# Mutating a minibinder against a winged helix-turn-helix domain

The target is a winged helix-turn-helix domain-containing protein from a Bacillota bacterium, and the sequence used here may be just one domain of it.

Target sequence: MQRILLAGNMSPSSSQPRENAGSRKTIREKVLSYLEYESRRQHSRQIILPCTKKELAEKFGVRRTSLSRELARMRTDGLIDYNARSITLLEPQRPGD

The starting design, an 80-residue minibinder: MKEEELNEVAKEYAPRWLPIMDKYGELEEKYGVEDEKVANYFDIAIGDDIEKFKSAKELEKYLENAEKDMKKIIKKLENQ

Backbone model:
């Protein structure tokens, strides 16, 4: 039963390696999706992280070092900036309002 | 201001750290290592949790020492 329920863990729409639900998207895609969600929820493009970096890496199913590496690349690419305990989305968001 | 100075230091060091992170990431995947000290270095290098530093000079010293330590760690892993 549990193996049948996990048959969908390799979602057909994913271009990523198999294994877990988080692998369907790149780390960058996971981060941007998360930050966009939090930006709407917090009504701000400066997002106060509600959890530790370790907890966020666990949520995404990635190593903490891999998350930090991708965040560094995203900052270098001008997509985000860090500010103490916050991350600022630097690209324009198109909210529903 | 102290916060702005800390952020500027982190931004200044970022280009030096991305190659370090790339190299370590390759070795981390190859050997299956997990090192909390390295994870902490990476957090500071991206500008996370930097408010704990008393001055920009203290942060600079931390990042330079961490860079030296990372080069040693990487070299040790390469020679495994």
């Amino acid at each position: 039963m549990q193996r049948i329920l996990l048959a969908g863990n390799m979602s057909p729409s994913s271009s990523q390696p198999r294994e877990n639900a988080g692998s369907r998207k790149t780390i960058r895609e996971k981060v941007l999706s998360y930050l966009e969600y939090e930006s709407r929820r917090q009504h701000s493009r400066q997002i106060i992280l509600p959890c530790t970096k370790k907890e966020l890496a666990e949520k995404f199913g990635v190593r903490r070092t891999s998350l930090s590496r991708e965040l560094a690349r995203m900052r270098t690419d001008g997509l985000i900036d860090y500010n103490a305990r916050s991350i600022t989305l630097l690209e324009p968001q198109r909210p529903g309002d | 201001m102290k916060e702005e100075e800390l952020n500027e230091v982190a931004k200044e060091y970022a280009p030096r750290w991305l190659p370090i992170m790339d190299k370590y990431g390759e070795l981390e995947e190859k050997y299956g290592v997990e090192d909390e000290k390295v994870a902490n270095y990476f957090d500071i290098a991206i500008g996370d949790d930097i408010e704990k530093f008393k001055s920009a000079k203290e942060l600079e010293k931390y990042l330079e020492n961490a860079e030296k330590d990372m080069k040693k760690i990487i070299k040790k892993l390469e020679n495994q």

The site is rich in positive charge. The target's helices present K53, K54, R64, R69, R73 and R75 alongside the smaller T65, S68 and A72. Its strands add D81, Y82 and N83, and its loops add T52, R63, A84 and R85. The binder meets this surface with helix 1, helix 2 and the loop after each. Below, residues numbered 52 or higher are the target's, and lower numbers are the binder's.

All structures and binding outcomes here come from computation, and none was measured. Each step mutates the working design, the best one so far, and is compared with it.

## Step 1: K11T and E28R

Together, K11T and E28R in helix 1 are inferior by the score. Position 11 trades a salt bridge with the target's D81 for a hydrogen bond to R75. E28 lay against R63 and hydrogen-bonded to T65, whereas arginine only grazes R63. A positive charge probably suits this basic patch poorly, though either mutation could be responsible. The starting design stays.

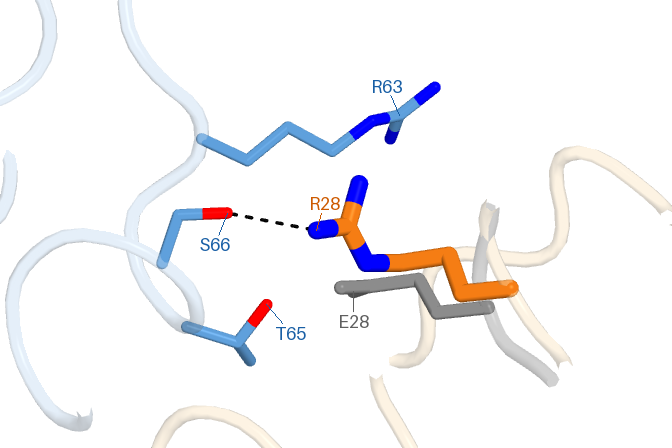
E28R beside the target's R63, T65 and S66, with the old side chain gray, the new one orange and target residues blue. Each close-up shows one of several predicted models, with close polar atoms joined by dashes; only those that persist from model to model count as bonds in the text.

## Step 2: K11I and M21W

The pairing of K11I with M21W is predicted to destabilize the complex. Isoleucine rests against the target's R75 but cannot keep the D81 salt bridge. Tryptophan adds S68 to methionine's contacts with R69 and A72, while the binder's D43 loses its hydrogen bond to S68 and I46 leaves A72. The bulky ring may crowd its neighbors, but it is not tested alone. Both are dropped.

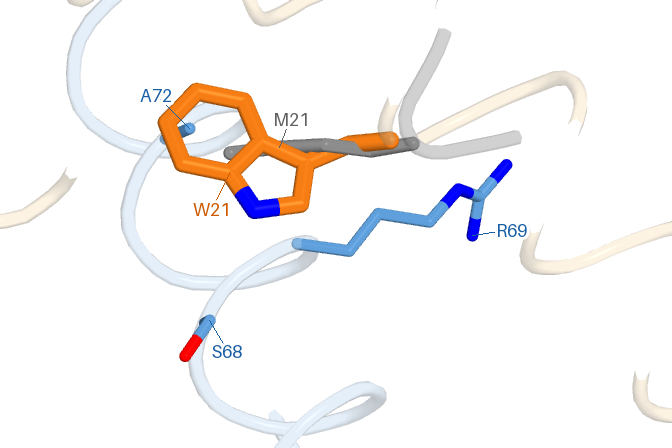
M21W with the target's S68, R69 and A72.

## Step 3: N40H

N40H, in helix 2, leaves the score about level. Asparagine hydrogen-bonded to the target's R64, which histidine hardly reaches. The binder's E36 picks up a salt bridge to that arginine, perhaps compensating, while E51 loses one to R85. N40 stays.

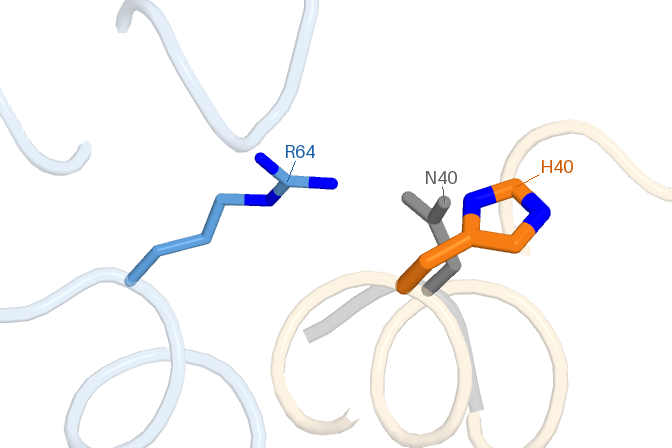
N40H next to the target's R64.

## Step 4: E3Y

With E3Y, predicted stability is essentially unchanged. Near the start of helix 1, glutamate only brushed the target's N83 and A84. Tyrosine lies against both and hydrogen-bonds to the A84 backbone. These extra contacts bring no evident benefit, and the mutation is not kept.

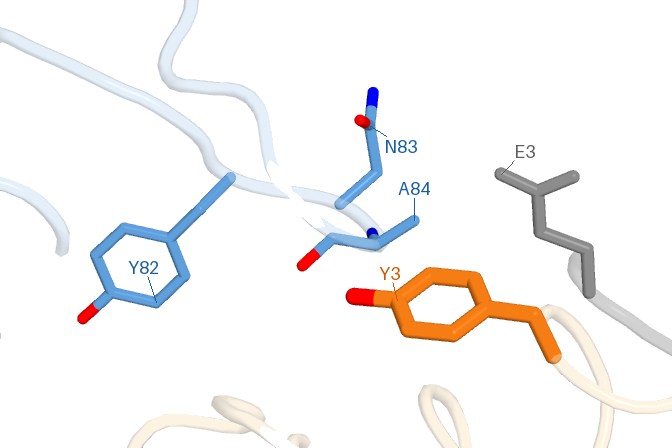
E3Y near the target's Y82, N83 and A84.

## Step 5: E3D

E3D is likewise neither superior nor inferior by the score. The shorter acid gives up glutamate's faint contact with N83 and A84 and finds no lasting partner. In this design, position 3 seems to matter little, and E3 remains.

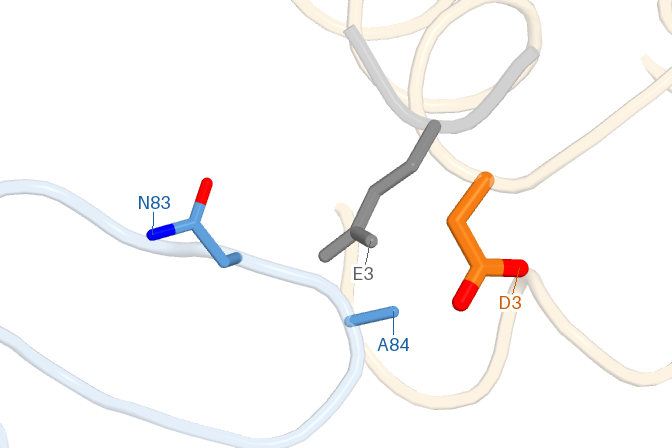
E3D with the target's N83 and A84.

## Step 6: A14D and D49I

Combining A14D and D49I is far inferior by the score. A14 in helix 1 had no persistent target contact, and D49, in the loop after helix 2, only skimmed A84. The variant cannot be placed reliably on the target, so contacts offer no explanation. A new charge in the helix or a greasy residue in the loop might disturb the binder's fold. Neither is kept.

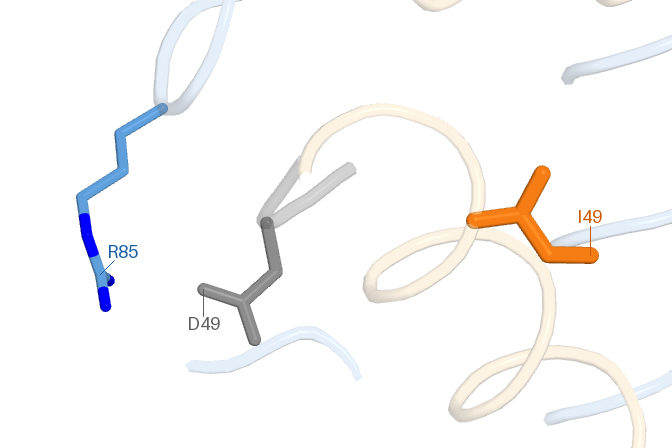
D49I near the target's R85, with the variant laid onto the earlier design's pose.

## Step 7: A45G

A45G is predicted to destabilize the complex. Neither residue at this helix 2 position holds a contact with the target, but the adjacent I46 slips off A72, while M21 gains S68. Glycine favors helices less than alanine does, so it may loosen the support for the interface. A45 stays.

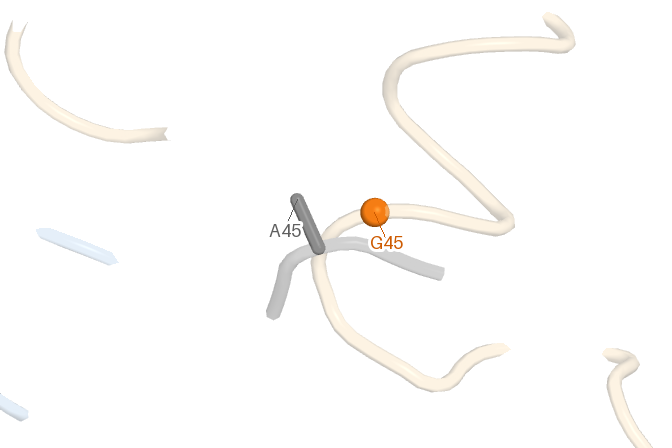
A45G, with no target residue close enough to draw.

## Step 8: D22M and I46V

D22M with I46V is superior by the score. In helix 1, methionine gives up aspartate's salt bridges to the target's R69 and R73 and lies against both side chains, whose hydrocarbon stems can accept a nonpolar partner. In helix 2, valine keeps isoleucine's contacts with S68 and Y82 but loses L71, A72 and a backbone hydrogen bond to R75.

Elsewhere, the binder's E28 gains a salt bridge to R69, E34 reaches R63 and M21 reaches S68, while D43 loses its hydrogen bond to S68. The binder may be settling into a better fit, though the credit cannot be split. Both mutations enter the working design.

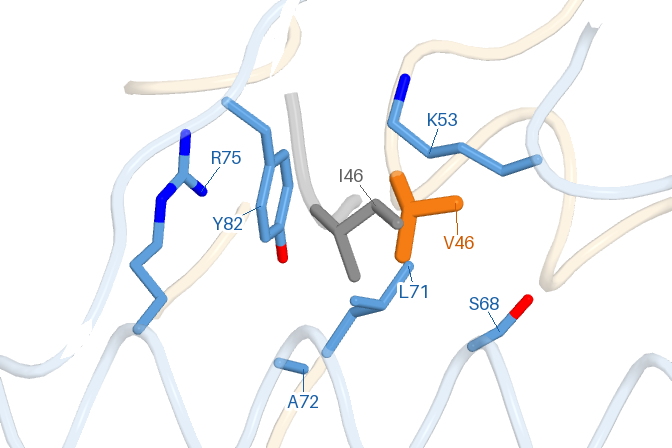
I46V among the target's K53, S68, L71, A72, R75 and Y82.

## Step 9: E3Y and A39T

E3Y, now paired with A39T, proves inferior by the score. In this working design E3 has a salt bridge to the target's R85, which tyrosine replaces with simple packing. Threonine touches R64 as alanine did, but N40 loses its hydrogen bond there, and D48 loses T52 and the K54 backbone. Tyrosine was harmless earlier, so the cost may lie in the newly available salt bridge or in placing a beta-branched threonine in helix 2. Both are discarded.

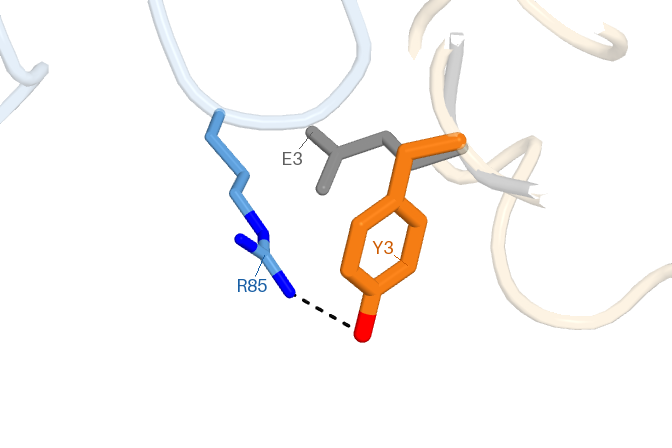
E3Y by the target's R85, with the old binder laid onto the new pose.

## Step 10: E28Y and D48S

A large destabilization is predicted for E28Y with D48S. Tyrosine stays against the target's R63 but loses the T65 hydrogen bond and R69 salt bridge. In the loop, D48 touched T52, paired with K53's charge and hydrogen-bonded to the backbone of K53 and K54. Serine keeps only packing and a hydrogen bond with K53. Removing two acids from a basic interface is a plausible cause, and neither mutation is retained.

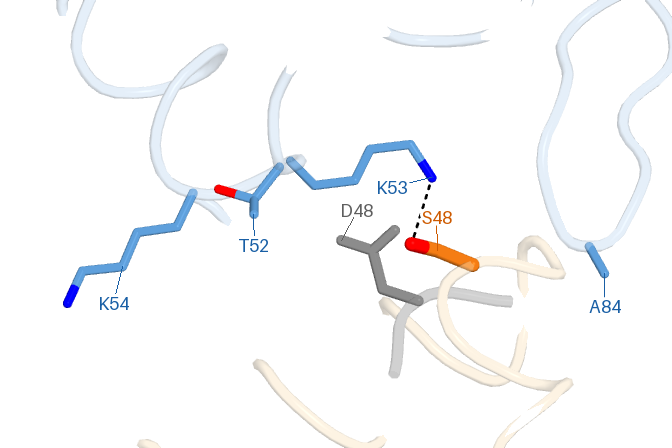
D48S with the target's T52, K53, K54 and A84.

## Step 11: G25A

By the score, G25A is inferior. Both residues make only glancing contact with the target's R69, yet E28 loses its salt bridge to R69 and E34 comes away from R63. Even a methyl group may obstruct close approach at this point of helix 1. Glycine stays.

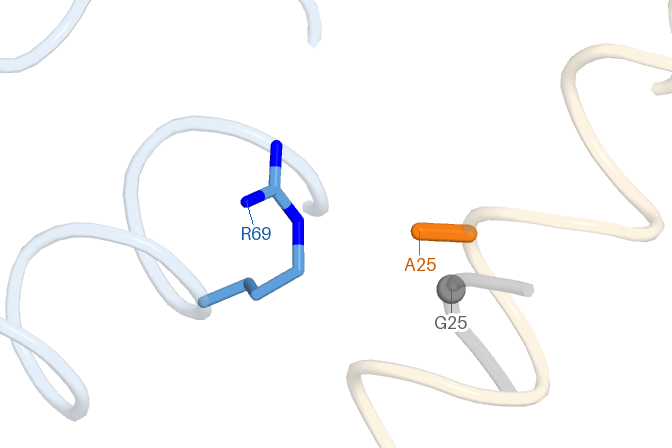
G25A facing the target's R69.

## Step 12: P15K

P15K is predicted to stabilize the complex. Neither residue has a lasting target contact, and the gains appear elsewhere: D43 lies against the target's K54, D49 forms a salt bridge with it, and the V46 backbone hydrogen-bonds to K53. Proline interrupts helical hydrogen bonding, so replacing it may let helix 1 support the interface better. K15 joins the working design.

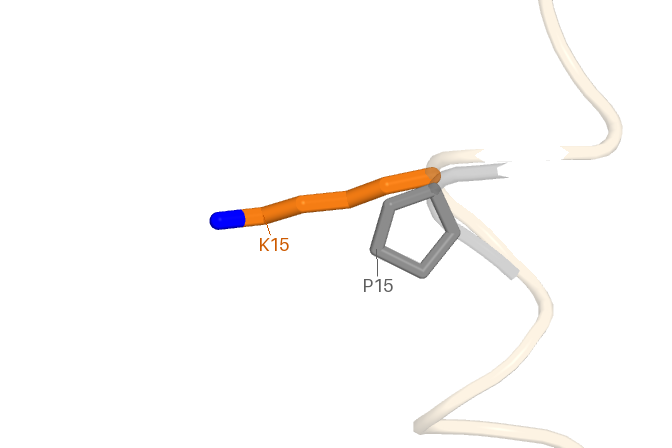
P15K, with no target residue near enough to be shown.

## Step 13: E36D

Shortening the acid with E36D is far inferior by the score. Glutamate in helix 2 formed a salt bridge with the target's R64, which aspartate scarcely touches. E28 also loses a salt bridge to R63, and D43 shifts from K54 toward K53 and S68. The charge is the same, so reach, and perhaps aspartate's weaker helix preference, likely explains the drop. E36 stays.

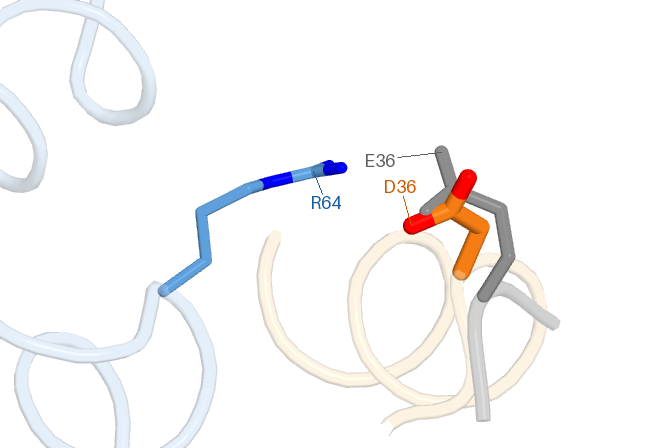
E36D opposite the target's R64.

## Step 14: E28L

On its own, E28L is predicted to destabilize the complex greatly. Leucine still rests on the target's R63, but the salt bridges to R63 and R69 and the hydrogen bond to T65 disappear. E34 moves toward T65 and loses its own R63 salt bridge. Together with the arginine and tyrosine variants, this suggests that position 28 needs its carboxylate. E28 is retained.

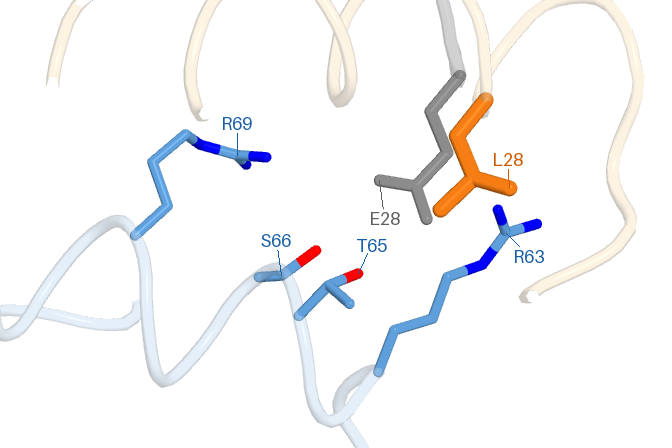
E28L amid the target's R63, T65, S66 and R69.

## Step 15: K11R

K11R makes no appreciable difference to the score. Lysine's salt bridge with the target's D81 gives way to packing against R75 and Y82 and a hydrogen bond to the Y82 backbone. Those gains may offset both the lost bridge and the like charge of nearby R75. K11 stays.

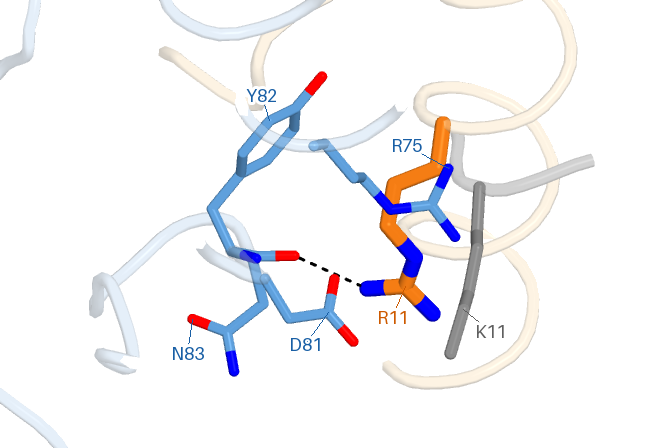
K11R with the target's R75, D81, Y82 and N83.

## Step 16: N7D

The helix 1 mutation N7D comes out superior by the score. Aspartate keeps asparagine's contact with the target's N83 and hydrogen bond to the A84 backbone, and also packs against A84. The binder's K11 gains packing and a hydrogen bond at Y82, although D48 loses its K53 salt bridge. An acid of nearly the same shape may suit the basic target while steadying K11, one turn away. D7 is carried forward.

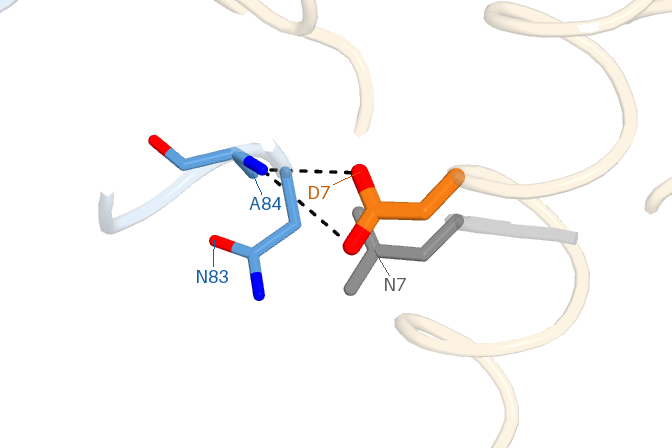
N7D against the target's N83 and A84.

## Step 17: N40D and D48G

N40D plus D48G is predicted to destabilize the complex. Position 40 turns its hydrogen bond with the target's R64 into a salt bridge, but D43 loses its own bridge to R64. Glycine barely reaches K53, giving up D48's packing on T52 and K53 and its hydrogen bonds to the K53 and K54 backbone. A looser loop or competing acids could be responsible. Both mutations are dropped.

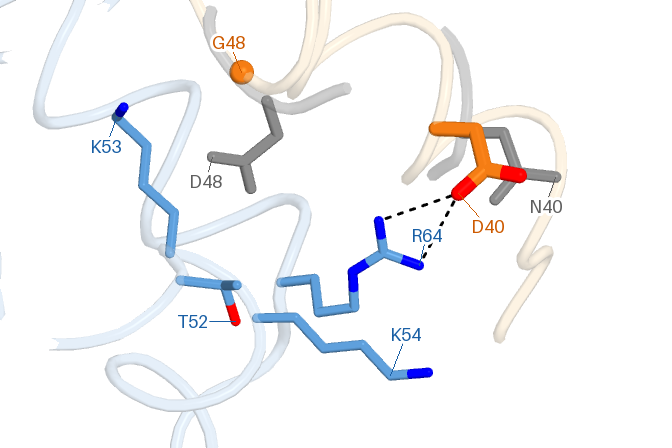
D48G and N40D with the target's T52, K53, K54 and R64.

## Step 18: K11R and E34R

The score is about the same with K11R and E34R. Arginine 11 keeps lysine's contacts with the target's R75 and Y82, adds a backbone hydrogen bond to R75 and loses the D81 salt bridge. In the loop after helix 1, arginine 34 still lies against R63, but like charges replace the salt bridge. That bridge seems dispensable, at least in this pairing. The working design is unchanged.

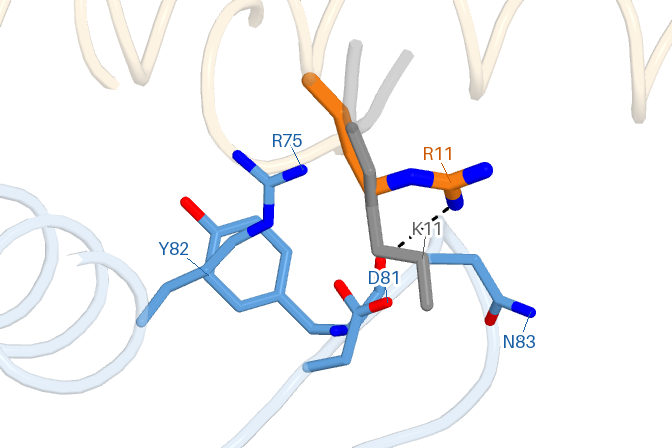
K11R near the target's R75, D81, Y82 and N83.

## The resulting design

The best design comes from step 16 and carries N7D, P15K, D22M and I46V. It is far superior to the start by the score, and its interface is predicted with confidence.

Final sequence: MKEEELDEVAKEYAKRWLPIMMKYGELEEKYGVEDEKVANYFDIAVGDDIEKFKSAKELEKYLENAEKDMKKIIKKLENQ

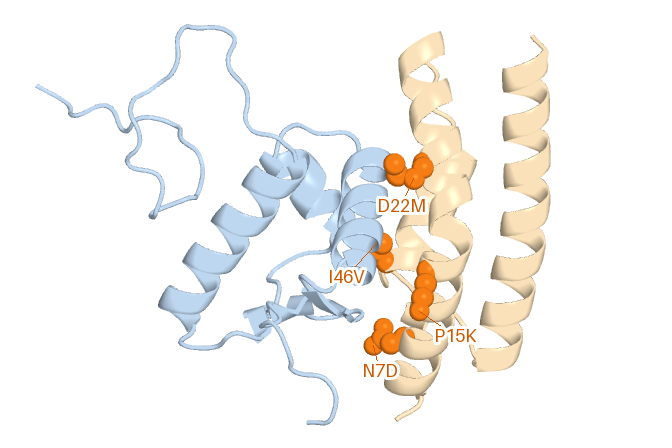
The whole final complex, with the target pale blue, the binder pale orange and side chains that differ from the start as orange spheres.

## What this target wants from a binder

The predictions favor well-placed acids. The clearest cases are glutamate at binder position 28, against the target's R63 and T65, and glutamate at 36, long enough to reach R64. D7 suits N83 and A84. D43 and D49 engage K54, with D43 also pairing with R64, and D48 holds the K53 and K54 backbone, though it was only replaced in pairs.

Between these polar contacts, the favored design uses nonpolar packing: L18 on the target's A72, R73 and T76, M21 and M22 along R69, F42 on T65 and S68, and V46 on K53, S68 and Y82. Position 11 accepts lysine or arginine beside Y82. Away from direct contact, lysine is preferred to proline at 15, and alanine to glycine at 45.

The models argue against removing the acid at 28, shortening it at 36, or adding even a methyl group at 25. They also caution against choosing mutations for contacts alone, since tyrosine at 3 added some with no predicted gain.